# Supplementary Note: Sequential substitutions in an antibody Fv against a DUF721 domain-containing protein

Target, DUF721 domain-containing protein from Ignavibacteria bacterium: MSTDIKSLSQILNDVLNKYELNEIVEKNLLIEKFKEVVGEQIAKQVEFKNFEKGILTIEVESSSWKNEIFLLREQIIEKINNAFGKQIVKELKIL

Starting binder, an antibody Fv (VH and VL, each numbered sequentially along the chain shown): VH: EVQLQQSGAELVKPGASVKLSCKASGYTFTDFFMHWVKQRPGRGLEWIGRIDPEDGETKYNEKFKSKATLTVDKPSSTAYMQLSSLTSEDSAVYYCARVVLDGHANTLYWGQGTTLTVSS VL: QAVVTQESALTTSPGETVTLTCRSSTGAVTVGHFANWVQEKPDHLFTGLIGGTSNRVPGVPARFSGSLIGNKAALTITGAQTEDEAIYFCALLLGPNWVFGGGTKLTVL

The two are predicted to dock like this:
Amino acid sequence: MSTDIKSLSQILNDVLNKYELNEIVEKNLLIEKFKEVVGEQIAKQVEFKNFEKGILTIEVESSSWKNEIFLLREQIIEKINNAFGKQIVKELKIL
Amino acid sequence: EVQLQQSGAELVKPGASVKLSCKASGYTFTDFFMHWVKQRPGRGLEWIGRIDPEDGETKYNEKFKSKATLTVDKPSSTAYMQLSSLTSEDSAVYYCARVVLDGHANTLYWGQGTTLTVSS
Amino acid sequence: QAVVTQESALTTSPGETVTLTCRSSTGAVTVGHFANWVQEKPDHLFTGLIGGTSNRVPGVPARFSGSLIGNKAALTITGAQTEDEAIYFCALLLGPNWVFGGGTKLTVL
């Protein structure tokens, strides 16, 4: 008889792997929704740098587009969160 | 499987208050906003507001800010909407709803609705 | 203040293709408005059909498709069936709020 008892180490590894995969999928969907919210013209100006713990970090080289996105940041966050049905983005950090 | 089980029909008098409930199951209640929607015949659907069950943060349609109060009870996975100072204009079917994100599709999953009748 | 407008009623026949539209008072509908289409059948039975403009909910028949046509969101039923007789609502994310249209009553004769 074979028993399928996982060690504590294996259980922890399985959980961590699932969280990493879920985070990757969620990040890709977040980037997609961000681009939809801001539109193609603005999306072309944005480089996605990081998303951790609700902080979405983007880089915008154009000063005029950076100012535009900054003025709209709360609205952008609200639209993304409503599209996801949850608070996925807590802060938009613009470099 | 997501389920939203709403409380039963209510018959109330003008001027009273009522508290409608929406019990969630099949998912982590605190992970998703809960929305409330009003339906009157011939008037379509009106978004009332939403609550984040994690921290209780609410957003309301301005039309409903003085009428509706959204709350949650985390232990029972239940969202509530209290309607105050009831008038005949509050007679309607009320729904709770949640966004379901299934791949790229972000749609609403609806409770069965609660009929509220305000009658003297 | 924003208004979402739909045809009040449409009539089609089994096998025909019909398109329902959804217009915003704020301007052209874009993918960033995340157009949603919801079907209401008798006894307040709501079924989500389309979300995010064109994404069909799993389990929804392939005859339902969503798109942008001109400045509007559109729900197209290709080969309508008698069971498709229902009221169809669109919802658009306009600012912080979801805004519903008045609904289109589709009659299939």

All structures described here, and every gain, loss or absence of change, were computed estimates, not measurements.

## Trial 1: VH Leu101 to Glu

Adding Leu101 to Glu to VH was predicted to make binding much weaker, and the working design was left unchanged. Leu101, in CDR-H3, had packed against target Phe84, a helix residue. With Glu101 the model gave no reliable placement of the binder, so no replacement contact could be read. The likely reason is that a charged side chain was a poor partner for the aromatic ring of Phe84.

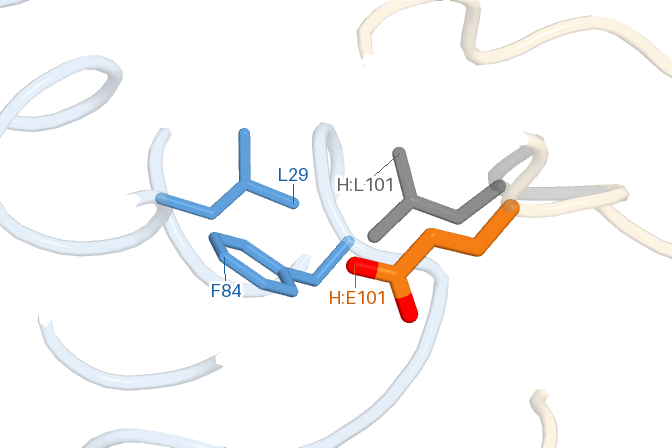
Close-up of VH Leu101 to Glu laid onto the earlier design's pose, with the old side chain in gray, the new one in orange, and target Leu29 and Phe84 in blue. Throughout, dashed lines are the polar contacts of just the one model drawn; the discussion ignores those that don't recur across predictions.

## Trial 2: VL Phe34 to Tyr

On our reading of the prediction, Phe34 to Tyr in VL was a large loss for binding, and it was not carried forward. Phe34, in CDR-L1, had sat among target Lys33, Glu36, Val37 and Ala83, touching all four. The Tyr34 variant did not settle into a dependable pose. Tyr differs from Phe only by a hydroxyl group, so the added polarity was probably unwelcome in this partly greasy site.

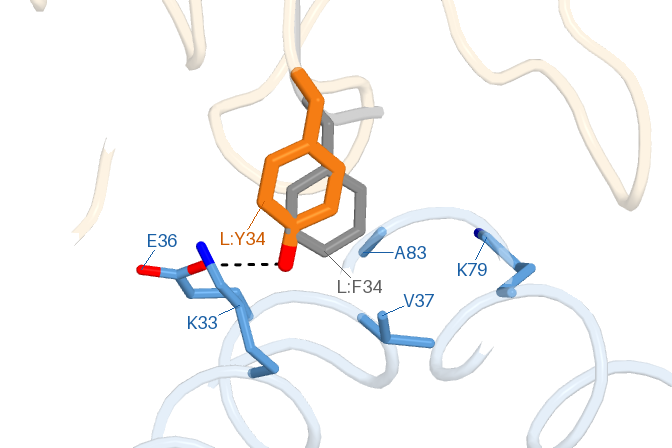
Close-up of VL Phe34 to Tyr, with target Lys33, Glu36, Val37, Lys79 and Ala83.

## Trial 3: VL Asn97 to His

The complex formed by the target and the binder bearing VL Asn97 to His was predicted to be about as tight as that of the working design, which therefore stood. Asn97, in CDR-L3, had made no lasting contact with the target, and neither did His97. With no interaction at stake on either side of the exchange, a neutral result was unsurprising.

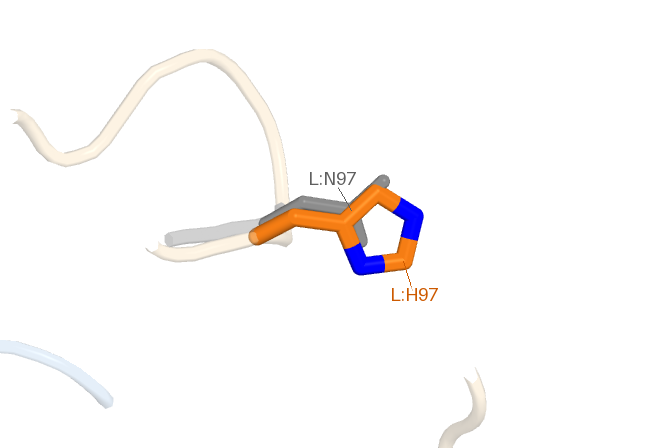
Close-up of VL Asn97 to His, with no target residue near enough to be drawn.

## Trial 4: VH Arg50 to Lys

With VH Arg50 to Lys in place, the target was predicted to be engaged about as well as by the working design, and Arg50 was retained. In CDR-H2, Arg50 had formed a salt bridge with target Glu78. Lys50 instead made a hydrogen bond to target Asn82. Both side chains are long and positively charged, and the new polar contact may have offset the lost salt bridge.

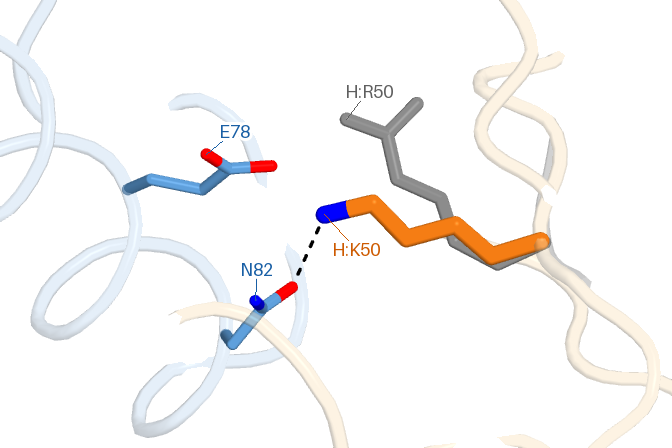
Close-up of VH Arg50 to Lys, with target Glu78 and Asn82.

## Trial 5: VH Lys59 to Thr

The substitution evaluated next was VH Lys59 to Thr, and the resulting binder was predicted to be a far looser one than the working design, which was kept. Lys59, also in CDR-H2, had made only marginal contact with target Glu78. The Thr59 variant yielded no trustworthy pose. Thr is shorter and uncharged, so it could not have offered the acidic Glu78 the same attraction, although the slight original contact does not fully account for so large a loss.

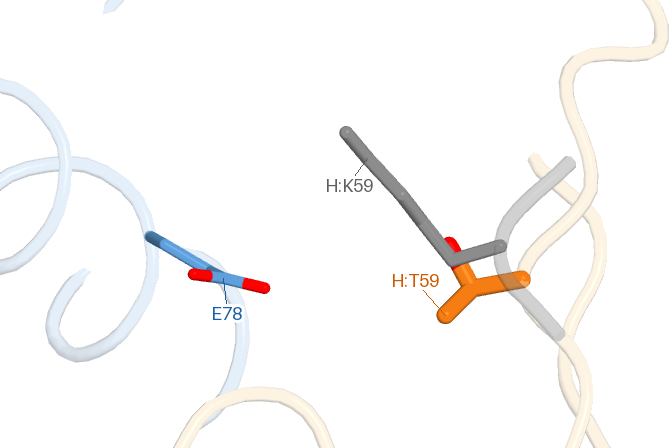
Close-up of VH Lys59 to Thr, with target Glu78.

## Trial 6: VH Asn106 to Leu

The VH Asn106 to Leu variant behaved in the predictions as a badly compromised binder and was set aside. The side chain of Asn106, in CDR-H3, had formed a hydrogen bond to the backbone of target Ala83. Leu106 cannot form such a bond, which may explain the loss; the variant's own pose was too uncertain to show what took its place.

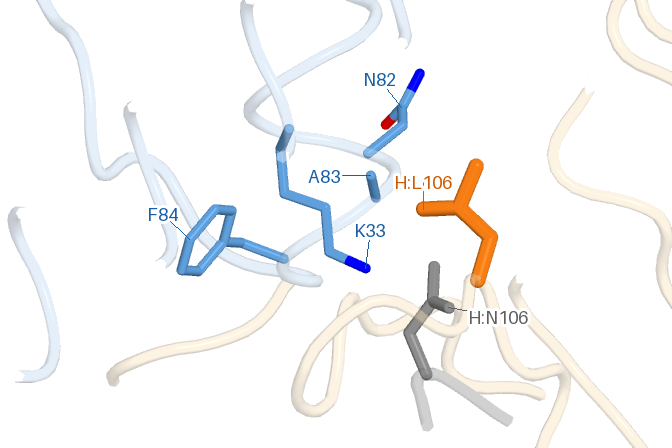
Close-up of VH Asn106 to Leu laid onto the earlier design's pose, with target Lys33, Asn82, Ala83 and Phe84.

## Trial 7: VH Leu101 to Arg with VL Gly95 to Ala

Adding VH Leu101 to Arg together with VL Gly95 to Ala was predicted to make binding much weaker, so neither substitution was retained. Leu101 had packed on target Phe84, while Gly95, in CDR-L3, had only grazed target Lys79. No clear pose emerged for the pair. A charge at position 101 had already fared badly as Glu, and Arg may have suffered similarly, but the joint test could not separate its effect from that of Ala95.

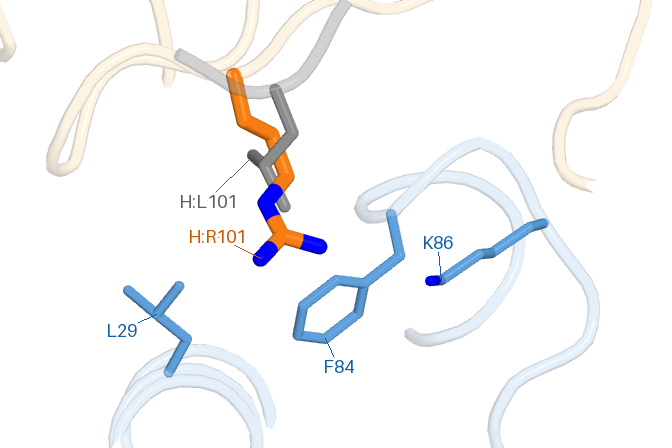
Close-up of VH Leu101 to Arg, with target Leu29, Phe84 and Lys86.

## Trial 8: VH Phe33 to Ile

As we read the prediction, VH Phe33 to Ile was a large loss for binding, and Phe33 remained. This CDR-H1 residue had packed on target Asn81, Gly85, Lys86 and Gln87, and its backbone had hydrogen-bonded to that of Gly85. The Ile33 variant could not be placed with confidence. Ile is greasy but smaller and not aromatic, so it probably could not replace the broad face of the ring.

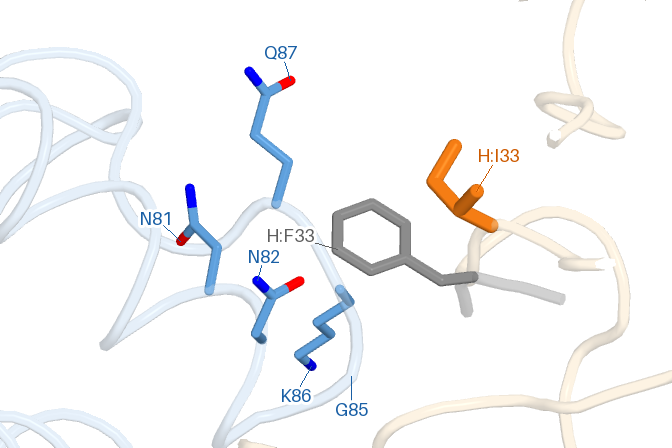
Close-up of VH Phe33 to Ile laid onto the earlier design's pose, with target Asn81, Asn82, Gly85, Lys86 and Gln87.

## Trial 9: VH Asp52 to His

The complex formed by the target and the binder bearing VH Asp52 to His was predicted to be tighter than with the working design, and His52 was carried forward. Asp52, in CDR-H2, had made only fleeting contact with target Gln87, a loop residue. His52 packed against it. The larger, aromatic His ring plausibly offered Gln87 more surface than the small acidic side chain had.

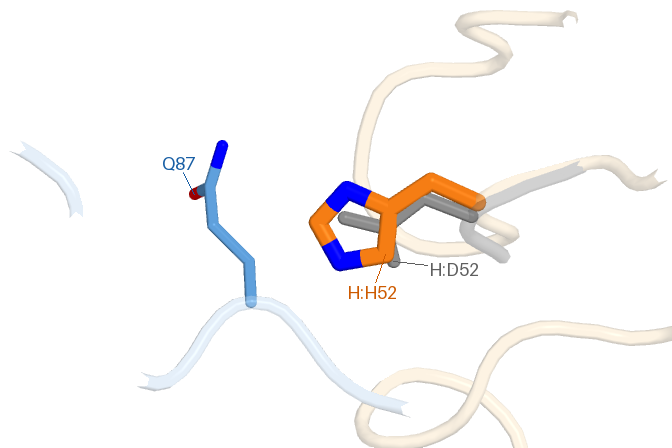
Close-up of VH Asp52 to His, with target Gln87.

## Trial 10: VH Lys59 to His

With VH Lys59 to His in place, the target was predicted to be engaged less well than by the working design, and Lys59 was kept. In the design now carrying His52, Lys59 formed a salt bridge with target Glu78. His59 retained only a glancing contact. His is shorter than Lys and often uncharged, which probably weakened its attraction to the acidic partner.

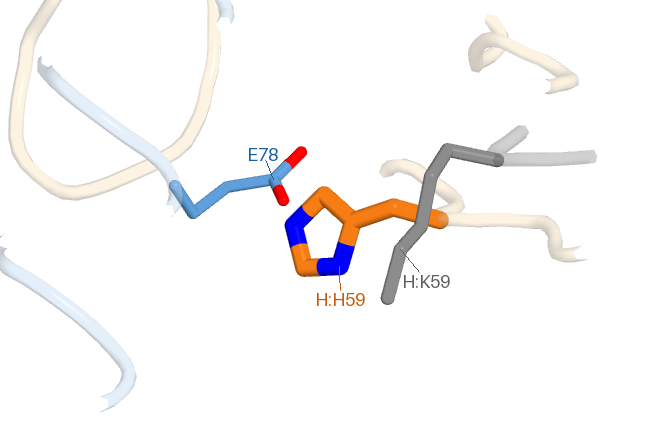
Close-up of VH Lys59 to His, with target Glu78.

## Trial 11: VL Leu93 to Ser

VL Leu93 to Ser was evaluated next, and the resulting binder was predicted to be tighter than the working design; Ser93 was adopted. Leu93, in CDR-L3, had packed on target Lys79 and Asn82. Ser93 hydrogen-bonded to Asn82 instead. Nearby, the backbones of Gly95 and Asn97 gained hydrogen bonds to Asn82 and Trp98 packed against it, while the backbone bond from Pro96 was lost. A small polar side chain probably suited the polar Asn82 better than a greasy one.

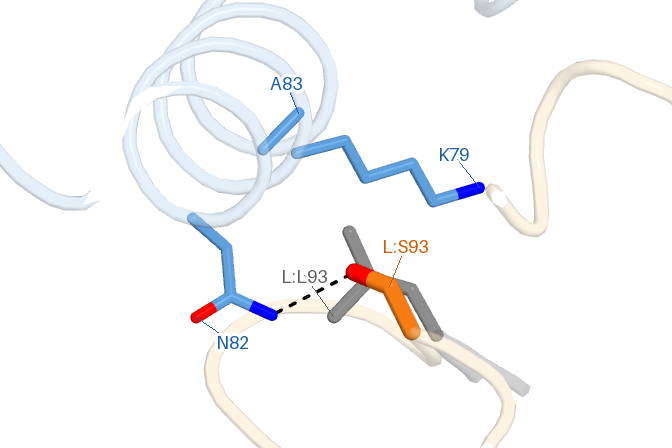
Close-up of VL Leu93 to Ser, with target Lys79, Asn82 and Ala83.

## Trial 12: VH Phe33 to Tyr with VH Asn106 to Pro

The variant with VH Phe33 to Tyr and Asn106 to Pro behaved as an improved binder in the predictions, and both changes were carried forward. Tyr33 kept every listed contact of Phe33, including the backbone hydrogen bond with target Gly85. Pro106 exchanged the side-chain hydrogen bond to Ala83 for packing on target Lys33 and Ala83. His104 also gained packing on target Glu32, whereas Val99 lost its packing on Phe84. The changed contacts at position 106 may have helped, but the two substitutions were not tested apart.

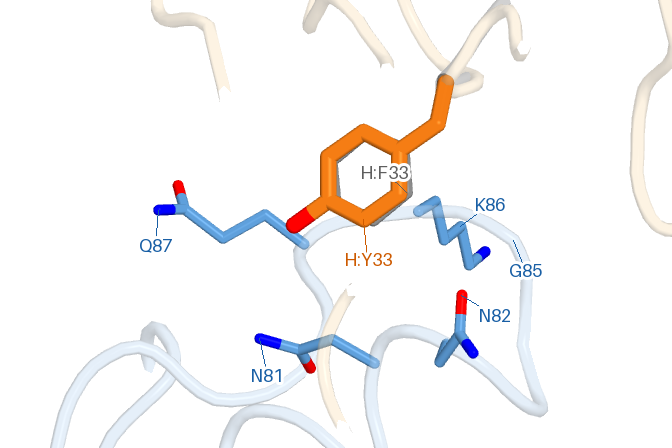
Close-up of VH Phe33 to Tyr, with target Asn81, Asn82, Gly85, Lys86 and Gln87.

## Trial 13: VH Tyr33 to Arg

Adding Tyr33 to Arg to VH was predicted to make binding much weaker, and Tyr33 stayed. Tyr33 had packed on target Asn81, Gly85, Lys86 and Gln87. With Arg33 the modelled pose was unreliable. Arg lacks an aromatic ring and brings a positive charge towards the like-charged Lys86, a probable source of the loss.

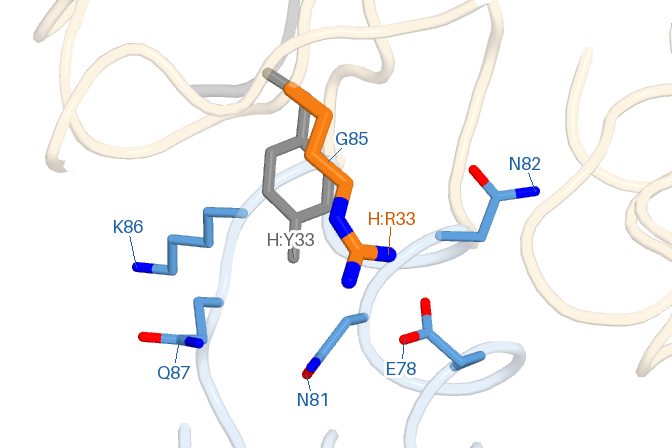
Close-up of VH Tyr33 to Arg laid onto the earlier design's pose, with target Glu78, Asn81, Asn82, Gly85, Lys86 and Gln87.

## Trial 14: VH Val99 to Tyr with VL Phe34 to Trp

Taken at face value, the prediction made VH Val99 to Tyr with VL Phe34 to Trp a large loss for binding, and the pair was rejected. Val99, in CDR-H3, had packed on target Gly85; Tyr99 made only slight contact with Asn82, Phe84 and Gly85. Trp34 kept all of Phe34's contacts and added Lys79 and a hydrogen bond to Glu36. Elsewhere, Lys59 lost its salt bridge with Glu78 but packed on it, Pro106 no longer packed on Lys33, and Gly95 lost its backbone bond to Asn82. These losses may have outweighed the gains, though the contacts do not show which substitution was responsible.

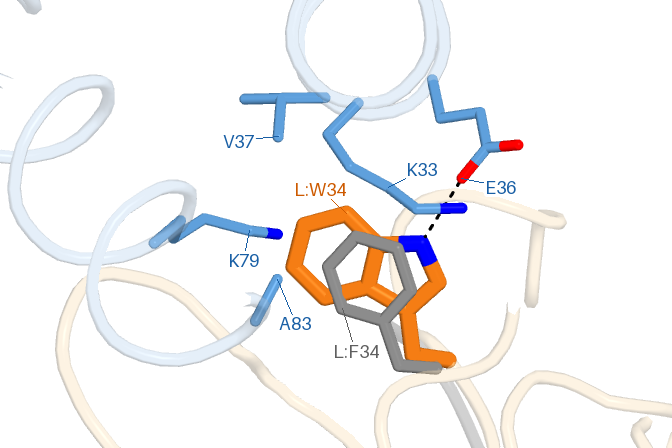
Close-up of VL Phe34 to Trp, with target Lys33, Glu36, Val37, Lys79 and Ala83.

## Trial 15: VH Tyr33 to Gly with VL Phe34 to Tyr

The complex formed by the target and the binder bearing VH Tyr33 to Gly and VL Phe34 to Tyr was predicted to be far looser than with the working design, which was unchanged. No firm pose was obtained for either new residue. Gly33 has no side chain to pack on Asn81, Lys86 or Gln87, and Tyr34 had already failed alone, so both may have contributed.

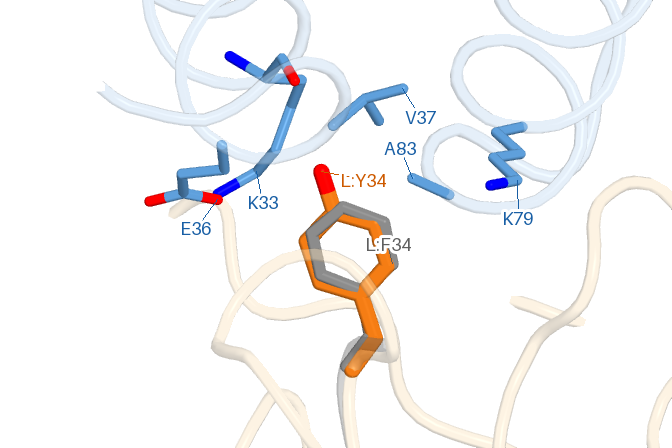
Close-up of VL Phe34 to Tyr laid onto the earlier design's pose, with target Lys33, Glu36, Val37, Lys79 and Ala83.

## Trial 16: VH Lys59 to Arg

With VH Lys59 to Arg in place, the target was predicted to be engaged about as well as by the working design, and Lys59 was retained. Arg59 preserved the salt bridge with target Glu78. Both residues are long and positively charged, which fits the neutral result.

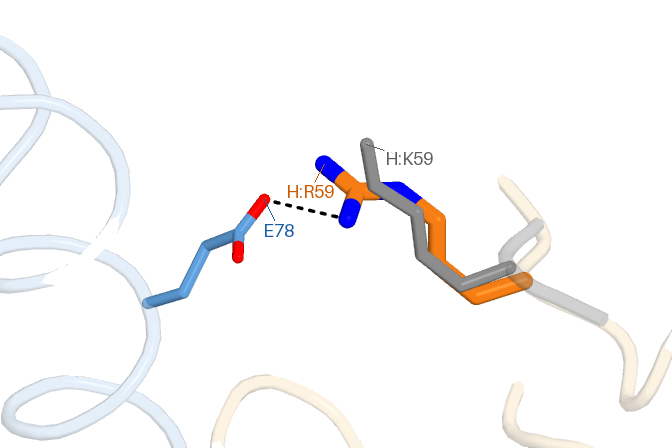
Close-up of VH Lys59 to Arg, with target Glu78.

## Trial 17: VH Tyr33 to Phe with VH Pro106 to Ser

VH Tyr33 to Phe and Pro106 to Ser were evaluated together, and the resulting binder was predicted to be far looser than the working design, so neither was adopted. Phe33 kept its backbone bond with target Gly85 but exchanged packing on Gln87 for Asn82. Ser106 held no lasting contact, where Pro106 had packed on Lys33 and Ala83. The whole pose shifted: Lys59 lost its salt bridge with Glu78, Val99 left Gly85, and Leu101 moved from Leu29 towards Ala83. Losing the packing at position 106 may have contributed, but the individual effects remained unresolved.

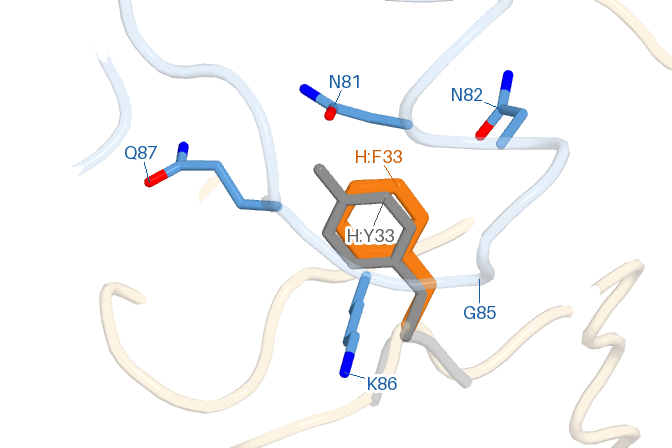
Close-up of VH Tyr33 to Phe, with target Asn81, Asn82, Gly85, Lys86 and Gln87.

## Final design

The best design overall was the one carried forward from Trial 12, with His52, Tyr33 and Pro106 in VH and Ser93 in VL. It was predicted to bind far better than the starting Fv: VH: EVQLQQSGAELVKPGASVKLSCKASGYTFTDFYMHWVKQRPGRGLEWIGRIHPEDGETKYNEKFKSKATLTVDKPSSTAYMQLSSLTSEDSAVYYCARVVLDGHAPTLYWGQGTTLTVSS VL: QAVVTQESALTTSPGETVTLTCRSSTGAVTVGHFANWVQEKPDHLFTGLIGGTSNRVPGVPARFSGSLIGNKAALTITGAQTEDEAIYFCALSLGPNWVFGGGTKLTVL

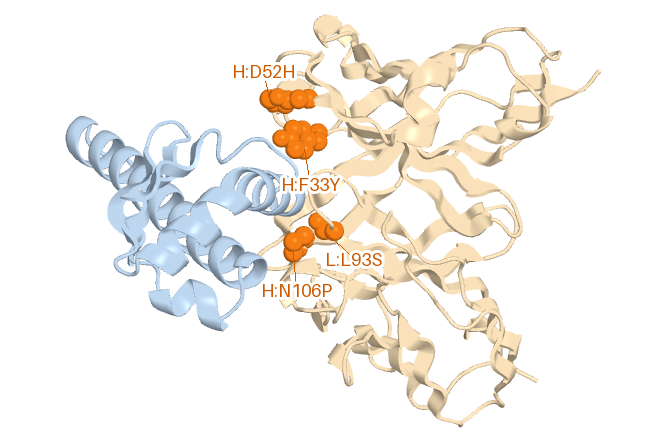
The whole final complex, with the target in pale blue, the binder in pale orange, and side chains that differ from the start as orange spheres.

## What this target wants from a binder

The predictions favor an aromatic residue at VH 33, against target Asn81 and the Gly85 to Gln87 loop. Ile and Arg failed there alone. Tyr is the present choice, but its advantage over Phe was never isolated.

At VH 59, facing Glu78, they favor a long, positively charged side chain: Lys and Arg were equivalent, His was worse and Thr much worse. VH 50 likewise accepted Arg or Lys. At VH 52, His was preferred to Asp beside Gln87.

VH 101 should stay greasy against Leu29 and Phe84. Glu failed alone, and Arg failed in combination. At VH 106, beside Lys33 and Ala83, Pro appeared in an improved pair and Ser in a failed one, while Leu failed alone; the case for Pro is therefore suggestive.

In VL, Phe34 is best left alone among Lys33, Glu36, Val37 and Ala83: Tyr failed by itself, and Trp failed alongside another change. At VL 93, a small polar Ser suits Asn82 better than Leu. The main things to avoid are charge at VH 101, loss of the aromatic ring at VH 33, and loss of positive charge at VH 59.